Q: What is the target, and how does the starting design sit on it?

A: The target is a DUF2795 domain-containing protein from Actinomycetospora, possibly just one domain of it. The binder is a 123-residue nanobody, numbered sequentially along its chain. Every structure and binding outcome here is a prediction, with no measurement behind it.

Target: MEDVKASAFADLLQDVAFPVRRPQIAAAVEGRGVDPLVRRKIEQIPDREYTDVFDIVVALSLTPAHLKGRRPL

Starting design: QVQLQESGGGLVQPGGSLRLSCAASGDVKDITNAGWYRQAPGHQRELVAVKGLFGLTLYTESVKGRFTISRDNARKMVYLQMNSLKPEDTAVYYCNAHVLLPDDDDLDEYDYWGQGTQVTVSS

Folding the sequences together gives this model.
Amino acid sequence: MEDVKASAFADLLQDVAFPVRRPQIAAAVEGRGVDPLVRRKIEQIPDREYTDVFDIVVALSLTPAHLKGRRPL
Amino acid sequence: QVQLQESGGGLVQPGGSLRLSCAASGDVKDITNAGWYRQAPGHQRELVAVKGLFGLTLYTESVKGRFTISRDNARKMVYLQMNSLKPEDTAVYYCNAHVLLPDDDDLDEYDYWGQGTQVTVSS
């Protein structure tokens, strides 16, 4: 089993009270140095309740990202 | 074009082992996520194991301790070692990857699936 290296991402959410939804996650990372691909994925994960950082990382990993407004081929 | 091809499936007795391989071919810039899913007849496809962002390794509960996912990024390979197989593991196993293509300057990910390989666990 490989280590989960989500500690830097978890630090971005340290002031967030769970459960959260997508708008709260997006707000928590606004203006911070988040990888552009990850930022794009945050905009596209399902808008549901997330119970902890792990739940968010799973959703980010399972959701392929597109530029907003661009249709997938 | 990118293609995913699974191999290593087959028929095995309960308690046996199989190693599935998934080869990604084509012009791939990066693989951002790779995993294995399975589908038994009459059931929806379910996640088995994923290598994801931030070093995430995820298994569905029923396979923890028995299955191990691994990747060889240089060879564009994804593996699933399946030990202590049970009849309920019988399914078609699909490789999945999210990829970045070399001539895509927008960081768009593309979702690819293999054709599947049959695993049958039967006495």

The binder's CDR2 lies across the target's helices, with Leu53, Phe54, Leu56 and Leu58 against a largely nonpolar surface. CDR1 touches target Leu37 and Ser61. In CDR3, His98 rests against target Leu62 and Pro64, while Asp108 and Glu109 form salt bridges with target Arg70 and Lys41, respectively.

Q: What does the first trial, L58F in CDR2, do?

A: It is computed to be neutral, so the starting design stays. The binder's new ring meets target Phe54 and Val58 just as leucine does, and the extra bulk finds no new partner.

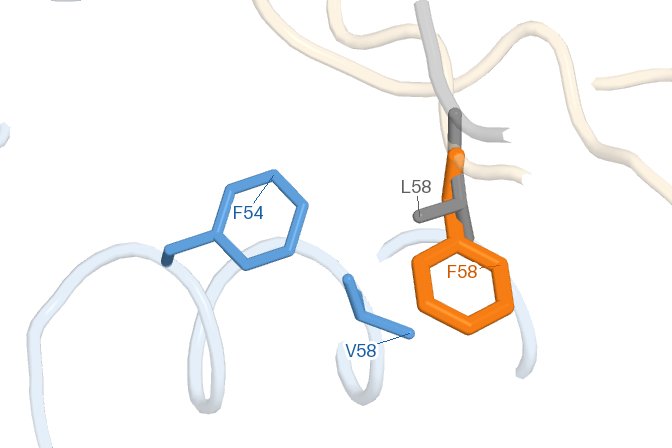
L58F beside target Phe54 and Val58, with the old side chain gray, the new one orange and target residues blue. Throughout, dashed lines are the polar contacts of just the one model drawn; the text counts only contacts that most of the models share.

Q: What about E109G in CDR3?

A: This substitution is computed to be unfavorable. Binder Glu109 pairs with target Lys41, lies against Leu37 and Pro64, and hydrogen-bonds to the Ala65 backbone. Glycine only grazes target Pro64 and His66. Binder Tyr110 reaches target Arg70, but apparently cannot make up for the lost anchor.

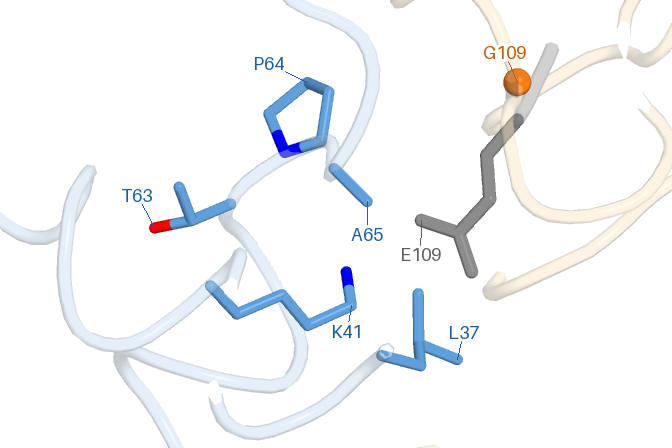
E109G with target Leu37, Lys41, Pro64 and Ala65.

Q: How does T57N in CDR2 fare?

A: It is computed to be neutral and is not kept. Neither threonine nor asparagine makes lasting contact with the target, which probably explains the indifference.

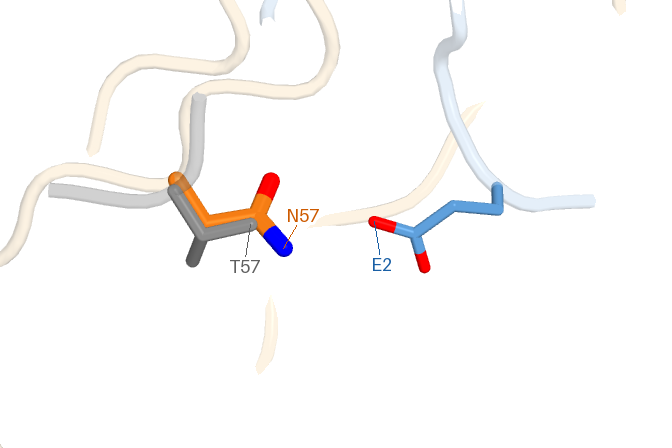
T57N with target Glu2.

Q: And N33V+H98F, in CDR1 and CDR3?

A: The pair is computed to be favorable and becomes the best design so far. Binder Val33 touches target Ser61, as asparagine does. Binder Phe98 keeps histidine's contacts with target Leu62 and Pro64 and adds Thr63. Less polar side chains may be easier to bury here, but this trial cannot divide the credit.

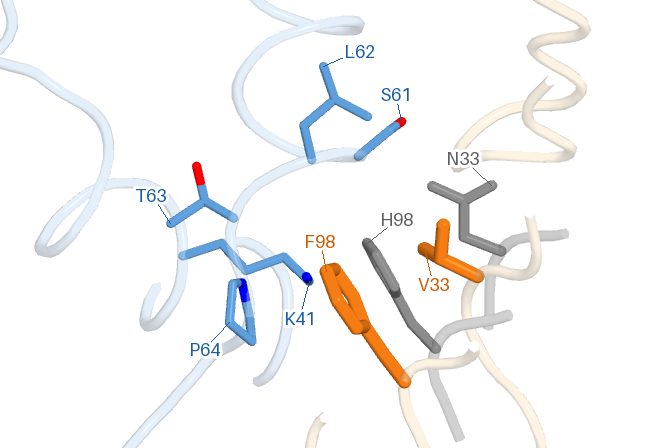
N33V+H98F with target Ser61, Leu62, Thr63 and Pro64.

Q: What happens with L107Q in CDR3?

A: Against the best design so far, it is computed to be neutral and is set aside. Glutamine gives up leucine's contacts with target Pro36 and Leu37 but retains the backbone hydrogen bond to Arg40, and binder Asp106 gains contact with target Leu67. The leucine side chain seems dispensable.

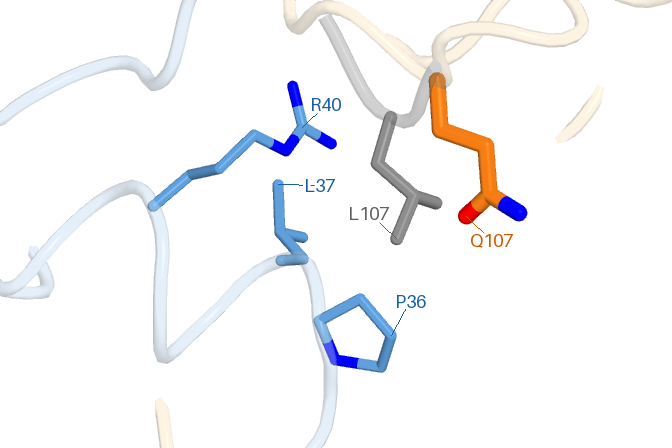
L107Q with target Pro36, Leu37 and Arg40.

Q: What comes of L53I+D106S, in CDR2 and CDR3?

A: Together they are computed to be neutral, and neither is kept. Binder Ile53 loses contact with target Lys41 but still meets Leu60 and Ser61 and keeps its backbone hydrogen bond to Ser61. Binder Ser106 lacks aspartate's backbone hydrogen bond to target Arg40. The combined losses appear tolerable.

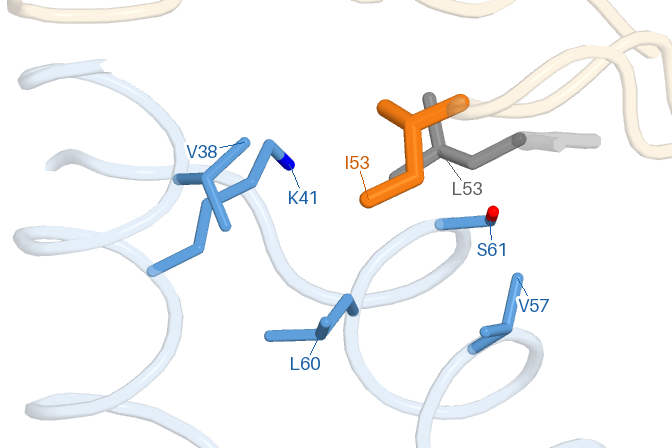
L53I with target Lys41, Leu60 and Ser61.

Q: What about A34V+F98N, in CDR1 and CDR3?

A: This combination is computed to be unfavorable. Binder position 34 stays clear of the target either way. Asn98 keeps target Pro64 but loses Leu62 and Thr63, while binder Asp111 also comes against Pro64. Losing the ring is a plausible cause, though valine could be disturbing the nanobody's own packing.

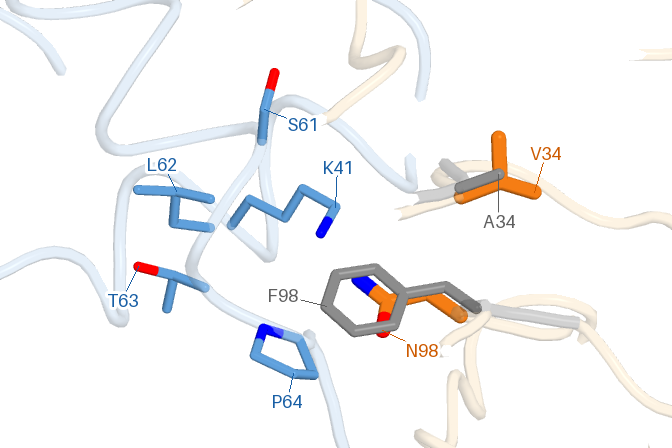
A34V+F98N with target Leu62, Thr63 and Pro64.

Q: How does L56I+L58S in CDR2 turn out?

A: It is computed to be neutral and is not carried forward. Binder Ile56 holds target Val57 but lets go of Phe54 and Val58, and binder position 58 switches from target Val58 to Phe54. Binder Asp108 also trades packing with target His66 for Arg70. Thinner coverage of this helix seems acceptable.

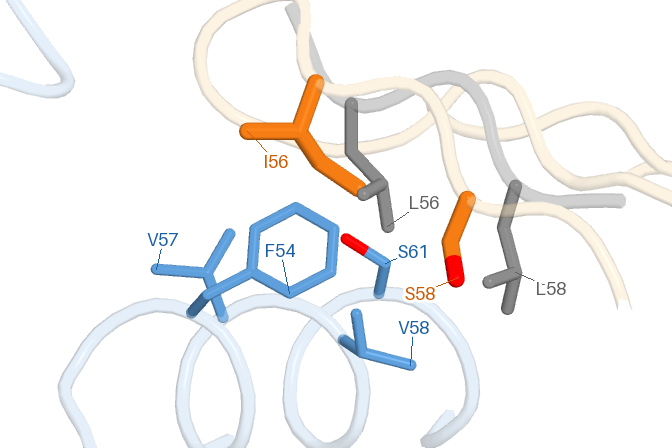
L56I+L58S with target Phe54, Val57 and Val58.

Q: And F98H+D108A in CDR3?

A: These too are computed to be neutral, so the best design so far stands. Binder His98 covers target Leu62, Thr63 and Pro64 as phenylalanine does. Ala108 loses the salt bridge to target Arg70 and the His66 contact. Binder Asp111 replaces Glu109 against target Pro64, and Tyr112 reaches target Pro72. The Arg70 bridge appears nonessential, though the other shifts may compensate.

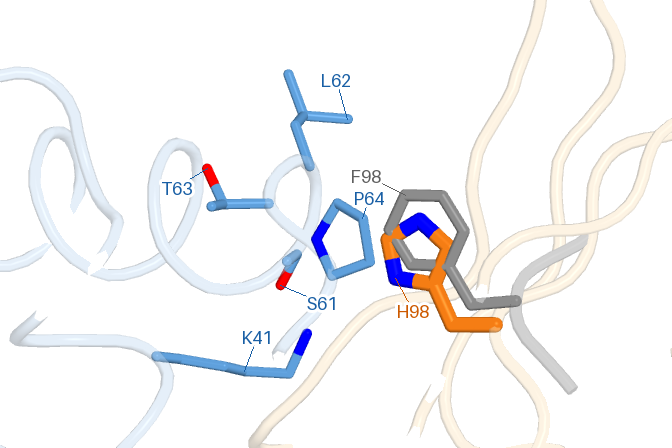
F98H with target Leu62, Thr63 and Pro64.

Q: What does L56G in CDR2 do?

A: The substitution is computed to be unfavorable. Binder Leu56 covers target Phe54, Val57 and Val58, whereas glycine holds none of them, and binder Asp108 loses target His66 as well. Since isoleucine is tolerated in the earlier pair, the likely need is for some nonpolar bulk against target Val57.

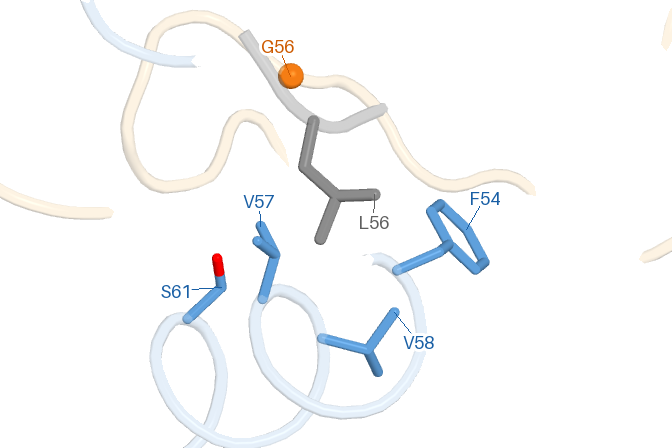
L56G with target Phe54, Val57 and Val58.

Q: How about L53E in CDR2?

A: It is computed to be unfavorable. Binder Glu53 gains a salt bridge to target Lys41 and still meets Leu60 and Ser61. However, binder Leu47 and Val50 both lose target Leu62, among other rearrangements. Burying a charge and disturbing nearby packing may cost more than the bridge returns.

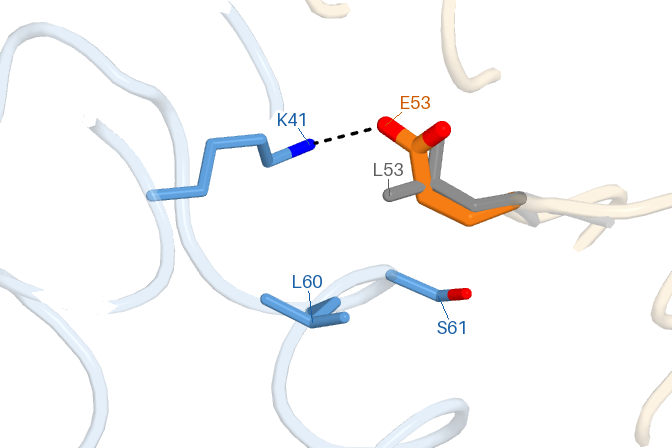
L53E with target Lys41, Leu60 and Ser61.

Q: What follows from E109M in CDR3?

A: This one is computed to be strongly unfavorable. Methionine lies against target Leu37, Lys41 and Ala65 and keeps the backbone-to-backbone bond with Ala65. It loses the Lys41 salt bridge, the side-chain hydrogen bond to Ala65, and contacts with Pro64 and His66, while binder Leu47 leaves target Leu62. Together with the glycine result, this suggests the carboxylate itself matters, although the contacts do not explain why methionine costs more.

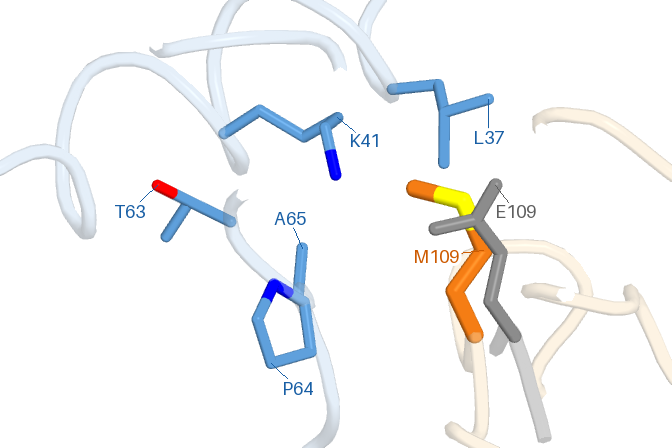
E109M with target Leu37, Lys41, Pro64 and Ala65.

Q: What about D108R in CDR3?

A: It is computed to be favorable and joins N33V+H98F in the best design so far. Binder Asp108 touches target His66 and pairs with Arg70. Arginine instead lies against target Leu67, with its positive charge close to that of Arg70. The long side chain's packing may help, but the contacts do not clearly explain the gain.

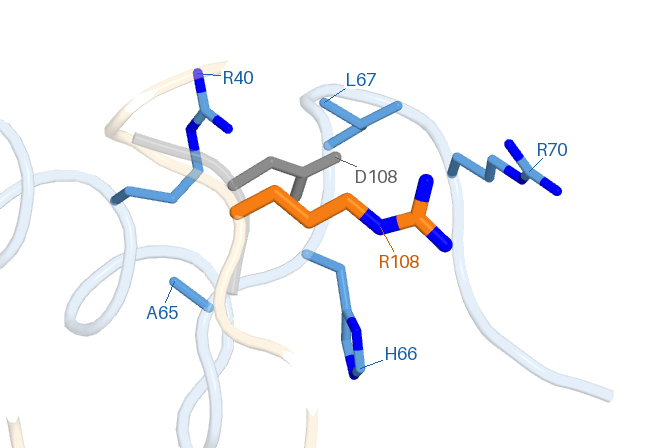
D108R with target His66, Leu67 and Arg70.

Q: How does L107D in CDR3 fare?

A: It is computed to be neutral, and leucine stays. Aspartate still meets target Pro36 and Arg40, but exchanges the Leu37 contact and the backbone hydrogen bond for a salt bridge to Arg40. As with glutamine, this position seems to accept quite different chemistry.

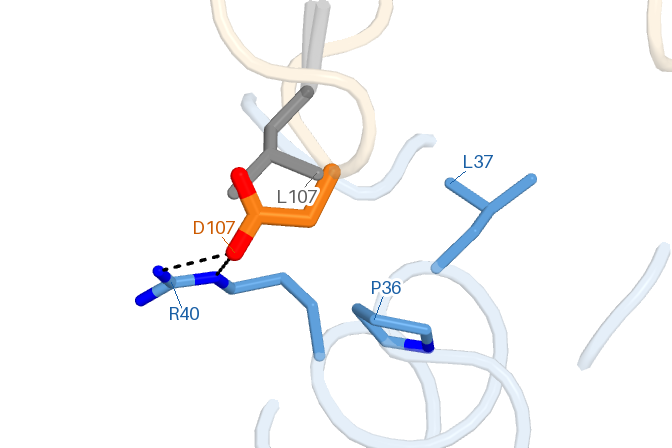
L107D with target Pro36, Leu37 and Arg40.

Q: And G52L in CDR2?

A: The substitution is computed to be favorable and is added to the best design so far. Glycine only brushes target Ser61, while leucine reaches Phe54, Val57 and Ser61, probably filling an empty space against the helix. Binder Leu56 trades target Val58 for Ala6, and Leu58 gains target Phe54. Binder Leu47 and Phe98 lose target Leu62 and Thr63, respectively.

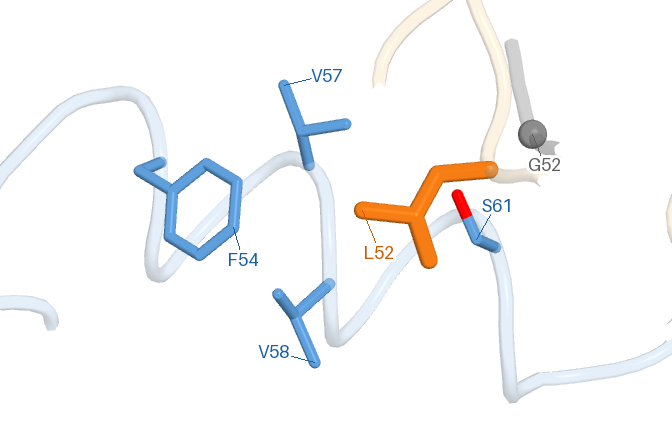
G52L with target Phe54, Val57 and Ser61.

Q: What does F98H do on its own in this design?

A: It is computed to be neutral, so phenylalanine remains. Both rings meet target Leu62 and Pro64. Histidine adds a hydrogen bond to the target's Ser61 backbone, and binder Leu47 regains Leu62. Either ring seems to serve, which hints that Val33 contributes to the earlier paired gain, though the background now differs.

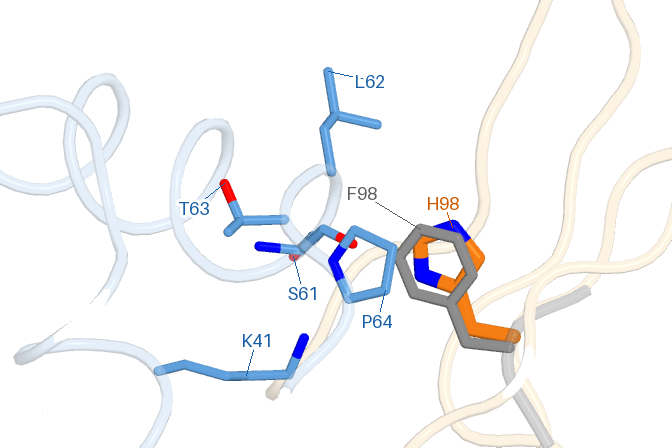
F98H with target Ser61, Leu62 and Pro64.

Q: What happens with G55V in CDR2?

A: It is computed to be strongly unfavorable. Binder position 55 hardly meets the target, skimming Asp3 as glycine and Lys5 as valine, yet the nanobody settles differently. Its Leu52 leaves target Phe54 and Val57 for Lys41 and Leu60, and its Val50 moves from target Leu62 to Ser61. Glycine may permit a loop shape that branched valine cannot adopt.

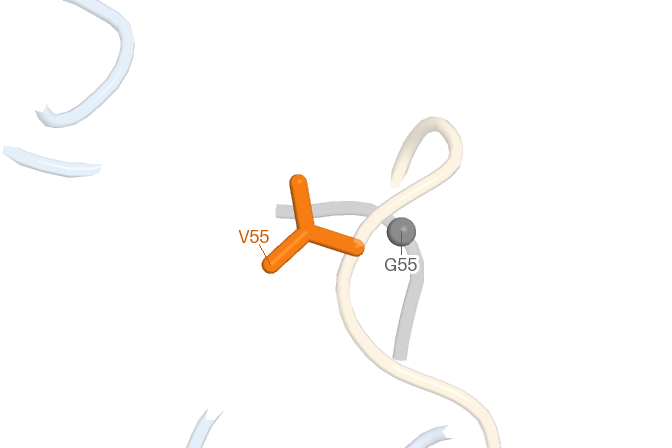
G55V with the old binder laid onto the new pose and no target residue close enough to draw.

Q: Which design is best overall?

A: The one carrying N33V+G52L+H98F+D108R. Relative to the start it is computed to be strongly favorable, and its interface is predicted with confidence.

Final design: QVQLQESGGGLVQPGGSLRLSCAASGDVKDITVAGWYRQAPGHQRELVAVKLLFGLTLYTESVKGRFTISRDNARKMVYLQMNSLKPEDTAVYYCNAFVLLPDDDDLREYDYWGQGTQVTVSS

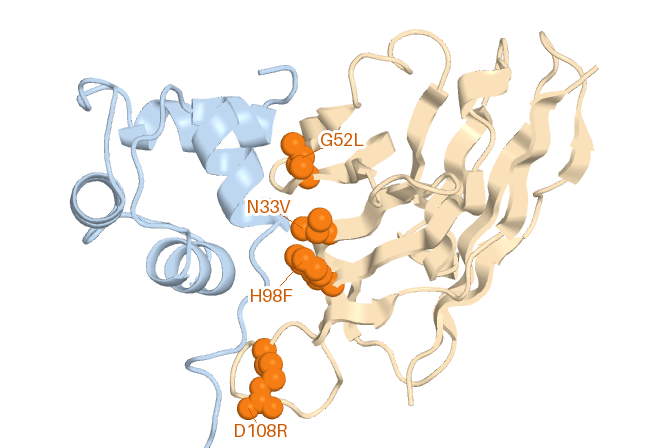
The whole final complex, with the target pale blue, the binder pale orange and side chains that differ from the start as orange spheres.

Q: What does this target want from a binder?

A: The predictions favor nonpolar CDR2 side chains against the target's helices: Leu52 at target Phe54, Val57 and Ser61, and leucine or isoleucine at binder positions 53 and 56. Binder Phe54, never varied, lies against target Ala6, Phe9, Val38 and Val57. Binder Gly55 appears to keep this loop in place.

In CDR3, they favor Glu109 as the polar anchor to target Lys41 and the Ala65 backbone, and a phenylalanine or histidine ring at binder position 98 against target Leu62 and Pro64. Binder Val33 is favored as part of a pair. Arg108 is preferred to aspartate, though it holds no lasting contact in the final complex. Binder positions 57, 58 and 107 look tolerant.

The predictions argue against removing the carboxylate at binder position 109, stripping the side chain from 56, or placing glutamate at 53 or valine at 55. Adding a salt bridge does not by itself improve predicted binding to this surface.